The surface covered by this nanobody lay on an HTH hxlR-type domain-containing protein from Hyphomicrobiales. It was formed by helices and adjoining loops, and it mixed hydrophobic side chains with charged ones, many of them acidic.

Target sequence: MSGAVVSLKNRMPGARREIDLAGLDFGNCPVRDMMQQIGGKWSTLLLEVLADRPYRFGELRRMIPDISQRMLTQTLRDLQRDGYIDREVFPTKPPSVEYSMTELGRSLYQPLSQLLNWAEANHDAVRAARSHFDSTDK

Starting nanobody: EVQLVESGGGLVQPGGSLTLSCAASGSTFRILFSAWYRQAPGKKRELVAGIFSYGITTYADSVKGRFTISRDNAKNSVYLQMNSLRAEDTAVYYCAVGYLGMPGGPHWGQGTLVTVSS

The two are predicted to dock like this:
């Protein structure tokens, strides 16, 4: 990905999306920022769960039994802060809180799930390559 | 309809090793996590090790470095390799599997006894 910004206004159907190289700031790289955010221990798991349907806080805790209440709360807040999930309070007794994936979150999850599936399917091959390198690179 | 079949428990000397296995069947829902819990006499059931989507693992502090959880997705099976066993590891070990879409908590196996005794 290098070269000048190319406008899509006058291009044939199927033209590639505009690449804004003038807006790139390696300190503010959108790919790096997103990968750091979703690289947390529980973030990808919570996105996977919420891609299925909305869940209440207690349901999420039971589905992920090792996660602490503090860690679940923090991870949900981080996902909400970036707009991937919504939090809704319903007027029940006691009040109930439900978390759901946003349109933005779903659009992120779609390619994310493909990457994660690749990683899981290929982790043995990656470990083998690493082991080979380490045994031959002193 | 979910069935969890555990195996591999038994009597072992301190310092020895065992491998527990658990095979899950009977559901078309996606497995969200698989885990091993244990319960010693008079104690609450505690999480020993868990493996979640995409290879995320967690371990109780008391077993870190000695136990390893792994899975075989093709066989819907989860394994617990237990090394350097100690008397305090004596317990009934239970397989637990959580499914996406089933928020009532995990399904449980019947348990397999591990006894560490000299």
């Amino acid at each position: 990905m290098s070269g000048a910004v190319v406008s899509l206004k006058n291009r044939m159907p199927g033209a590639r999306r505009e690449i804004d190289l003038a807006g790139l700031d390696f300190g503010n790289c959108p790919v790096r920022d997103m990968m750091q955010q979703i690289g947390g221990k529980w973030s990808t798991l919570l996105l996977e769960v919420l891609a299925d349907r909305p869940y209440r806080f207690g349901e999420l805790r039971r589905m992920i039994p090792d996660i602490s209440q503090r860690m679940l709360t923090q991870t949900l807040r981080d996902l909400q802060r970036d707009g991937y999930i919504d939090r809704e309070v319903f007027p029940t007794k006691p009040p109930s809180v439900e978390y759901s994936m946003t349109e933005l979150g779903r659009s992120l999850y779609q390619p994310l799930s493909q990457l994660l599936n690749w990683a899981e399917a290929n982790h043995d091959a990656v470990r083998a390559a690493r082991s080979h390198f380490d045994s031959t690179d002193k | 309809e979910v069935q969890l079949v555990e195996s591999g428990g038994g009597l072992v000397q301190p310092g020895g090793s065992l491998t527990l296995s658990c095979a899950a069947s009977g559901s078309t829902f996606r497995i969200l996590f698989s885990a091993w819990y244990r319960q010693a006499p008079g104690k609450k059931r505690e999480l020993v090790a868990g493996i979640f989507s995409y290879g995320i693992t967690t371990y109780a502090d008391s077993v870190k470095g000695r136990f390893t959880i792994s899975r075989d997705n093709a066989k819907n099976s989860v394994y617990l390799q237990m090394n350097s066993l100690r008397a305090e590891d004596t317990a009934v070990y239970y397989c637990a599997v959580g499914y996406l879409g089933m928020p009532g908590g995990p399904h449980w196996g019947q348990g397999t006894l591990v006894t560490v005794s000299s």

The target's Leu45, Val49, Met63, Ile64 and Pro65 offered nonpolar surface, while its Glu48, Asp66 and Glu120 offered partners for hydrogen bonds and salt bridges. Residues are numbered sequentially along each chain, not by an antibody scheme. Every structure and change in binding described here was predicted, and none was measured. Each variant was made from the current lead, initially the starting nanobody, and compared with it.

## Variant 1: Y54D and M102T

Pairing Y54D in CDR2 with M102T in CDR3 gave a variant that ranked far lower. The binder's Tyr54 had hydrogen-bonded to target Tyr109 and rested against Leu116, whereas its Met102 had no steady partner. No reliable pose emerged. A short, charged aspartate plausibly suited that site poorly, but the two effects could not be separated.

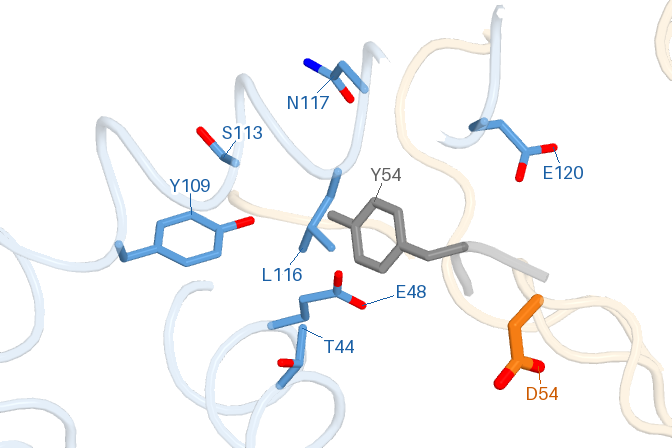
Y54D is shown with the old side chain in gray, the new in orange, and target residues including Tyr109 and Leu116 in blue. In every panel, a dashed line is a polar contact in that particular model; some don't hold up in repeat predictions, and the text doesn't count them.

## Variant 2: F33M and Y54L

With F33M in CDR1 and Y54L, the nanobody was expected to be a much weaker binder. It gave up two aromatic rings, one against target Met63 and Pro65 and the other beside Tyr109 and Leu116, and its placement became uncertain. Staying hydrophobic was apparently insufficient at one or both positions.

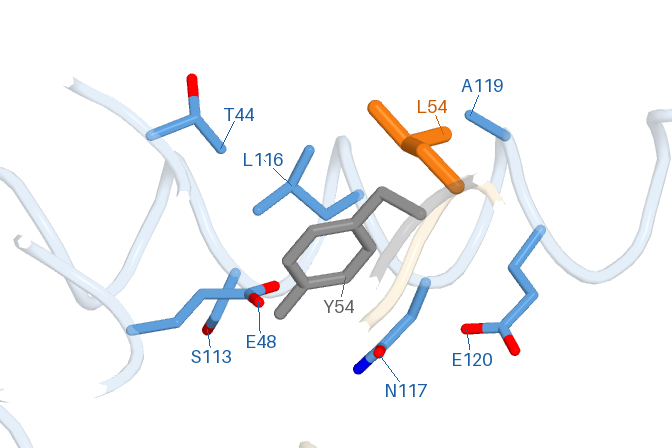
Y54L appears among target residues including Glu48, Leu116 and Asn117.

## Variant 3: G104P

The CDR3 mutation G104P ranked far lower. The binder's Gly104 had made no lasting contact and the variant could not be placed reliably, so contacts did not explain the drop. Proline restricts the backbone and may have distorted the loop.

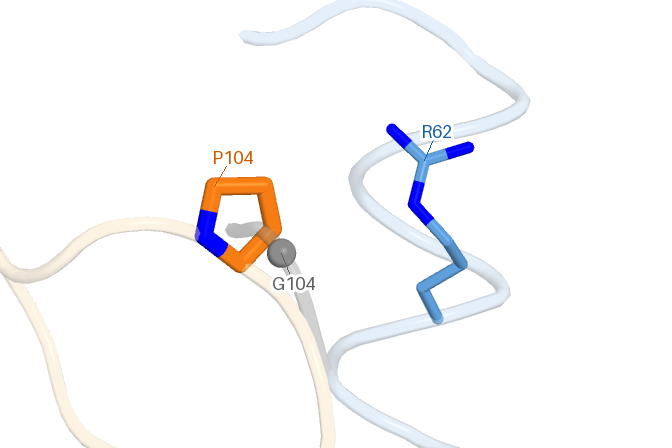
G104P is overlaid on the lead's pose near target Arg62.

## Variant 4: T57G

T57G, in CDR2, was expected to make a weaker binder. The threonine had only grazed target Lys41, and the variant had no dependable pose. With so little contact to lose, added backbone flexibility seemed the likelier cause.

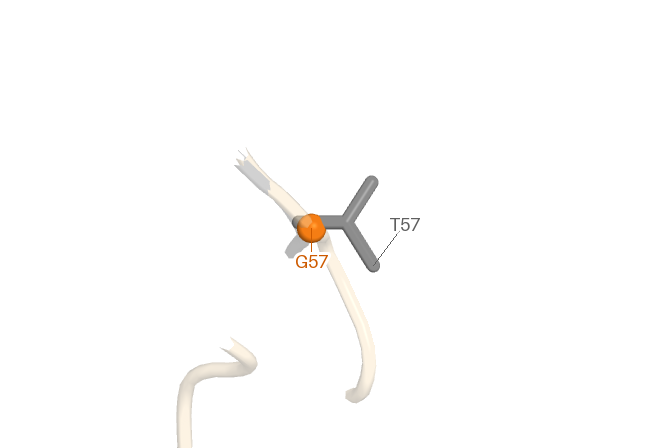
T57G is overlaid on the lead's pose, with no target residue close enough to draw.

## Variant 5: R30Y

With R30Y in CDR1, the design ranked far lower. The binder's Arg30 had lain against target Glu48 and formed a salt bridge with it. The new pose was uncertain, but neutral tyrosine could not supply that charge pairing, which probably contributed.

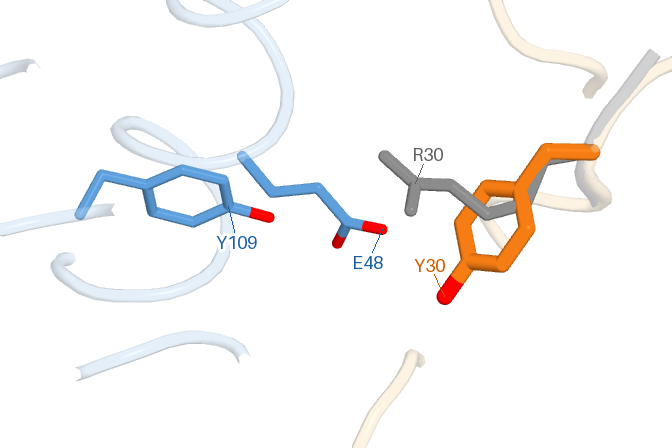
R30Y is superimposed on the lead's pose beside target Glu48 and Tyr109.

## Variant 6: S53D and P103Y

A much weaker binder was expected from S53D in CDR2 combined with P103Y in CDR3. The serine had hydrogen-bonded to target Glu48. The proline had nestled against target Tyr55, Glu59 and Met63, with a backbone hydrogen bond to Arg62. No trustworthy pose remained. Aspartate may have repelled Glu48, tyrosine may have fitted the proline's niche badly, or both.

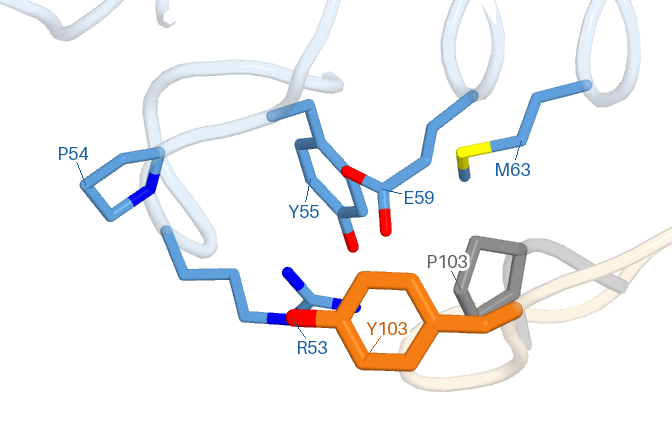
P103Y is overlaid on the lead's pose near target Tyr55, Glu59 and Met63.

## Variant 7: F33M

On its own, F33M ranked far lower. The binder's Phe33 had lain against target Met63 and Pro65, and with methionine the complex could not be modelled confidently. A flexible chain seemed a poor substitute for a flat ring. This mutation could have accounted for variant 2, leaving the effect of Y54L unknown.

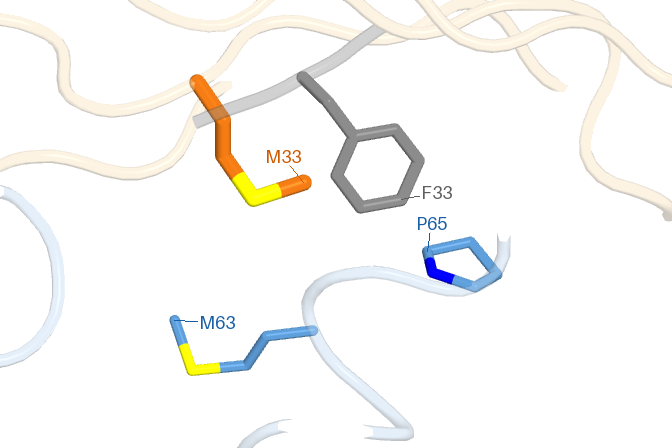
F33M is shown beside target Met63 and Pro65.

## Variant 8: L32F and G104W

The variant carrying L32F in CDR1 and G104W in CDR3 ranked higher and became the current lead. The binder's Phe32 kept leucine's contacts with target Leu45, Val49 and Met63 and added Glu48 and Ile64, while its Trp104 merely brushed target Arg62. Elsewhere, binder Ile56 gained contact with target Leu45, and binder Arg30 lost its packing against Glu48 but kept the salt bridge. Fuller coverage of the hydrophobic patch was a plausible reason, although neither mutation was tested alone.

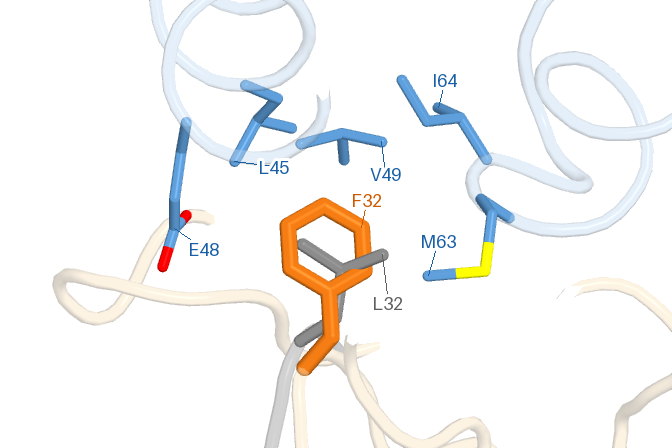
L32F is shown with target Leu45, Glu48, Val49, Met63 and Ile64.

## Variant 9: F52Y

Adding F52Y in CDR2 was expected to give a stronger binder, and the mutation was carried forward. The ring still met target Leu45, Ile64 and Pro65, and the residue now also touched and hydrogen-bonded to Asp66. Binder Gly101 gained a backbone hydrogen bond to target Asp52 as well. The hydroxyl probably helped by reaching a polar neighbour without sacrificing nonpolar contact.

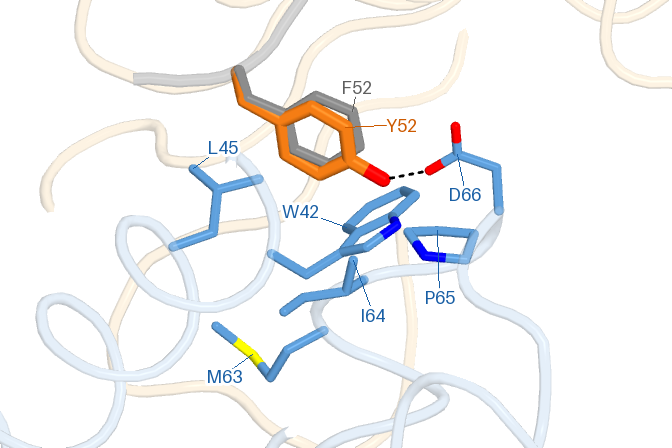
F52Y appears with target residues including Leu45, Ile64, Pro65 and Asp66.

## Variant 10: F33G

F33G ranked far below the current lead. The binder's Phe33 had been resting on target Pro65, and without the side chain no convincing pose was found. Together with F33M, this suggested that the ring mattered, whether for meeting the target or for supporting the binder's own loops.

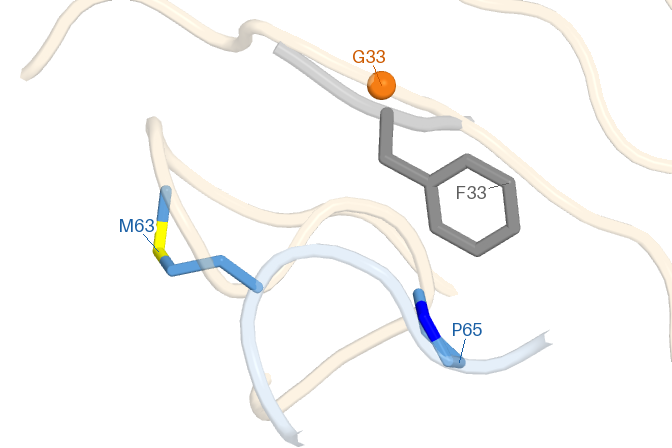
F33G is laid onto the lead's pose beside target Met63 and Pro65.

## Variant 11: G98I

G98I, in CDR3, ranked higher and joined the current lead. Glycine had made no consistent contact, whereas isoleucine pressed against target Met63 and Pro65. The branched hydrophobic side chain likely filled vacant space next to these nonpolar residues.

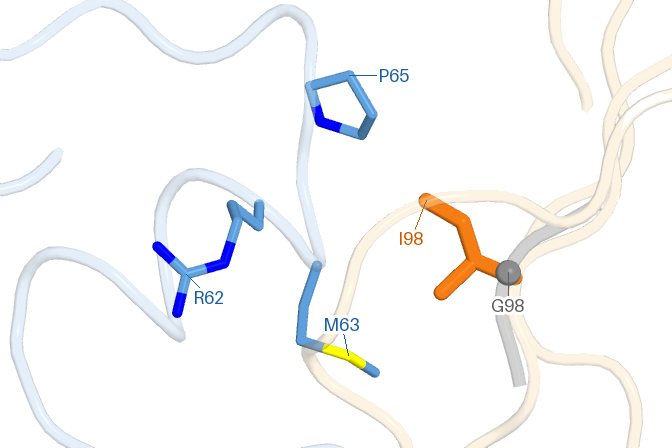
G98I is shown near target Arg62, Met63 and Pro65.

## Variant 12: R30K

R30K left the ranking essentially unchanged and was not kept. Lysine formed a salt bridge with target Glu48 just as arginine had, suggesting that positive charge mattered more than the shape of the group carrying it.

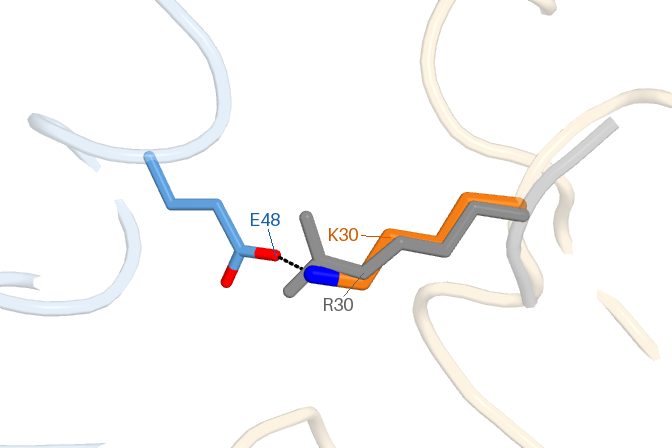
R30K is shown beside target Glu48.

## Variant 13: R30Y and I98V

Together, R30Y and I98V were expected to yield a weaker binder. Tyrosine lost the salt bridge to target Glu48 and found no steady partner, while valine retained isoleucine's contacts with target Met63 and Pro65. The missing charge was the likelier cause, in line with variant 5, though a cost from the smaller valine could not be excluded.

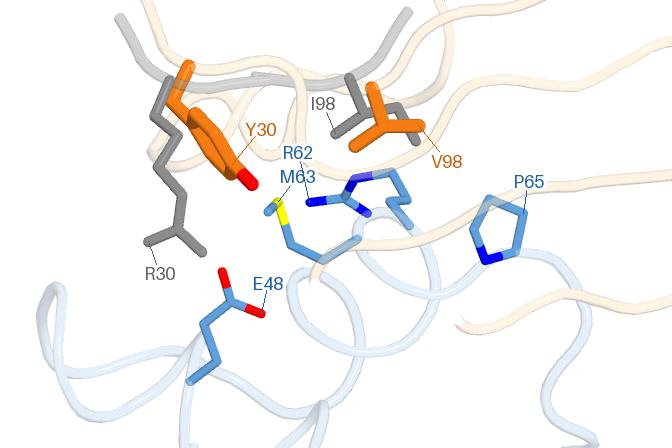
I98V and R30Y appear with target Glu48, Arg62, Met63 and Pro65.

## Variant 14: G55L

The CDR2 mutation G55L ranked about level with the current lead, which stayed in place. Glycine had scarcely reached target Glu120, while leucine lay against both Glu120 and His123. The added contact brought no evident benefit, perhaps because a nonpolar side chain gains little against polar partners.

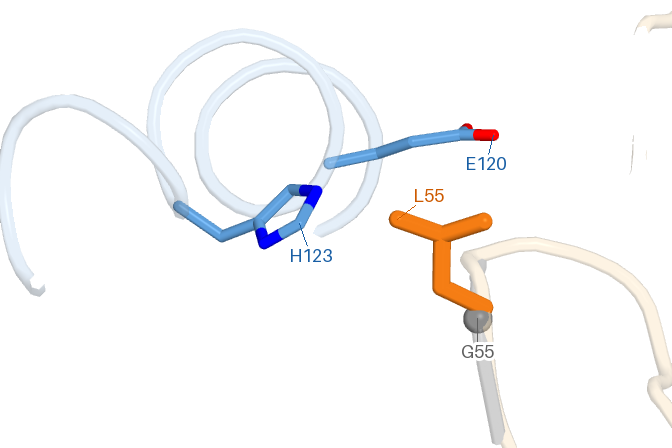
G55L is shown next to target Glu120 and His123.

## Variant 15: Y54F

With Y54F, the nanobody was expected to bind about as well as before, and the lead retained tyrosine. Phenylalanine lost the hydrogen bond to target Tyr109, preserved the ring's contacts with Glu48, Leu116 and Asn117, and added Ser113. The hydroxyl therefore appeared dispensable.

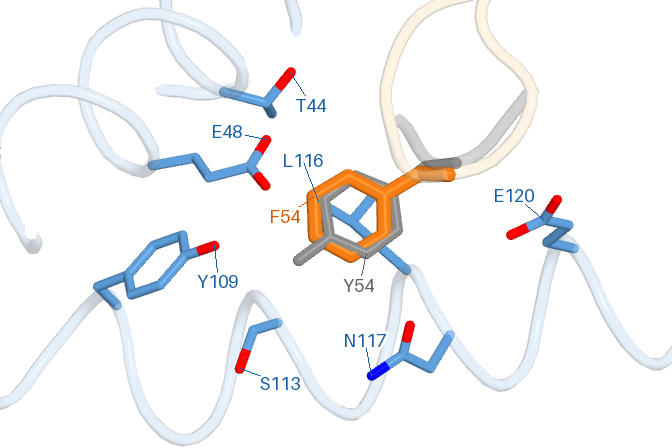
Y54F appears among target residues including Tyr109, Ser113, Leu116 and Asn117.

## Variant 16: F32L and G101V

Combining F32L in CDR1 with G101V in CDR3 produced a design that ranked far lower. The phenylalanine had spanned the target's hydrophobic patch, and the glycine had made backbone hydrogen bonds to target Asp52 and Tyr55. The variant's pose was unreliable. Leucine had allowed a defined interface in the starting nanobody, so valine may have crowded or strained CDR3, but its effect was not isolated.

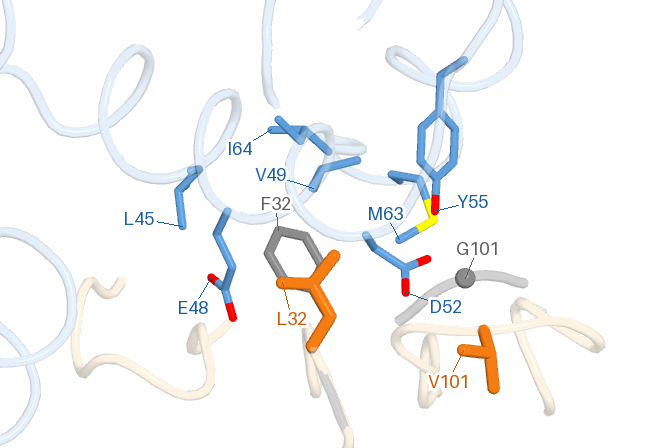
G101V and F32L are overlaid on the lead's pose near target Leu45, Val49, Asp52, Tyr55 and Met63.

## The resulting design

The best design overall was variant 11, carrying L32F, F52Y, G98I and G104W. It ranked far higher than the starting nanobody, and its interface was predicted with confidence.

Final sequence: EVQLVESGGGLVQPGGSLTLSCAASGSTFRIFFSAWYRQAPGKKRELVAGIYSYGITTYADSVKGRFTISRDNAKNSVYLQMNSLRAEDTAVYYCAVIYLGMPWGPHWGQGTLVTVSS

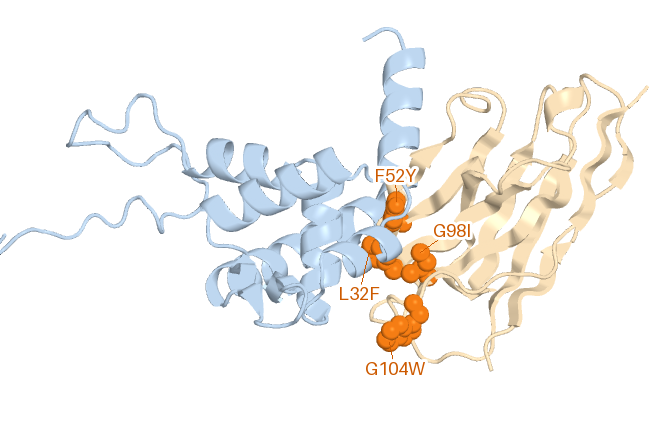
The whole final complex is shown with the target in pale blue, the binder in pale orange, and side chains that differ from the start as orange spheres.

The predictions favored a binder that covered the target's Leu45, Val49, Met63, Ile64 and Pro65 with substantial hydrophobic side chains: phenylalanine at binder position 33, isoleucine at 98 and probably phenylalanine at 32, whose gain came only alongside Trp104. At position 52 they preferred tyrosine, which also hydrogen-bonded to target Asp66. Position 30 called for arginine or lysine opposite target Glu48, and position 54 accepted either tyrosine or phenylalanine.

The best design also retained Ser53 against target Glu48, and Gly101 and Pro103 with their backbone hydrogen bonds, although these were changed only in paired mutations. The binder's Ile56, Thr58, Arg71 and Leu100 made contacts whose importance went untested. The predictions argued against losing the ring at 33 or the charge at 30, against glycine at 57 or proline at 104, and, less certainly, against aspartate at 53 or 54 facing this already acidic surface.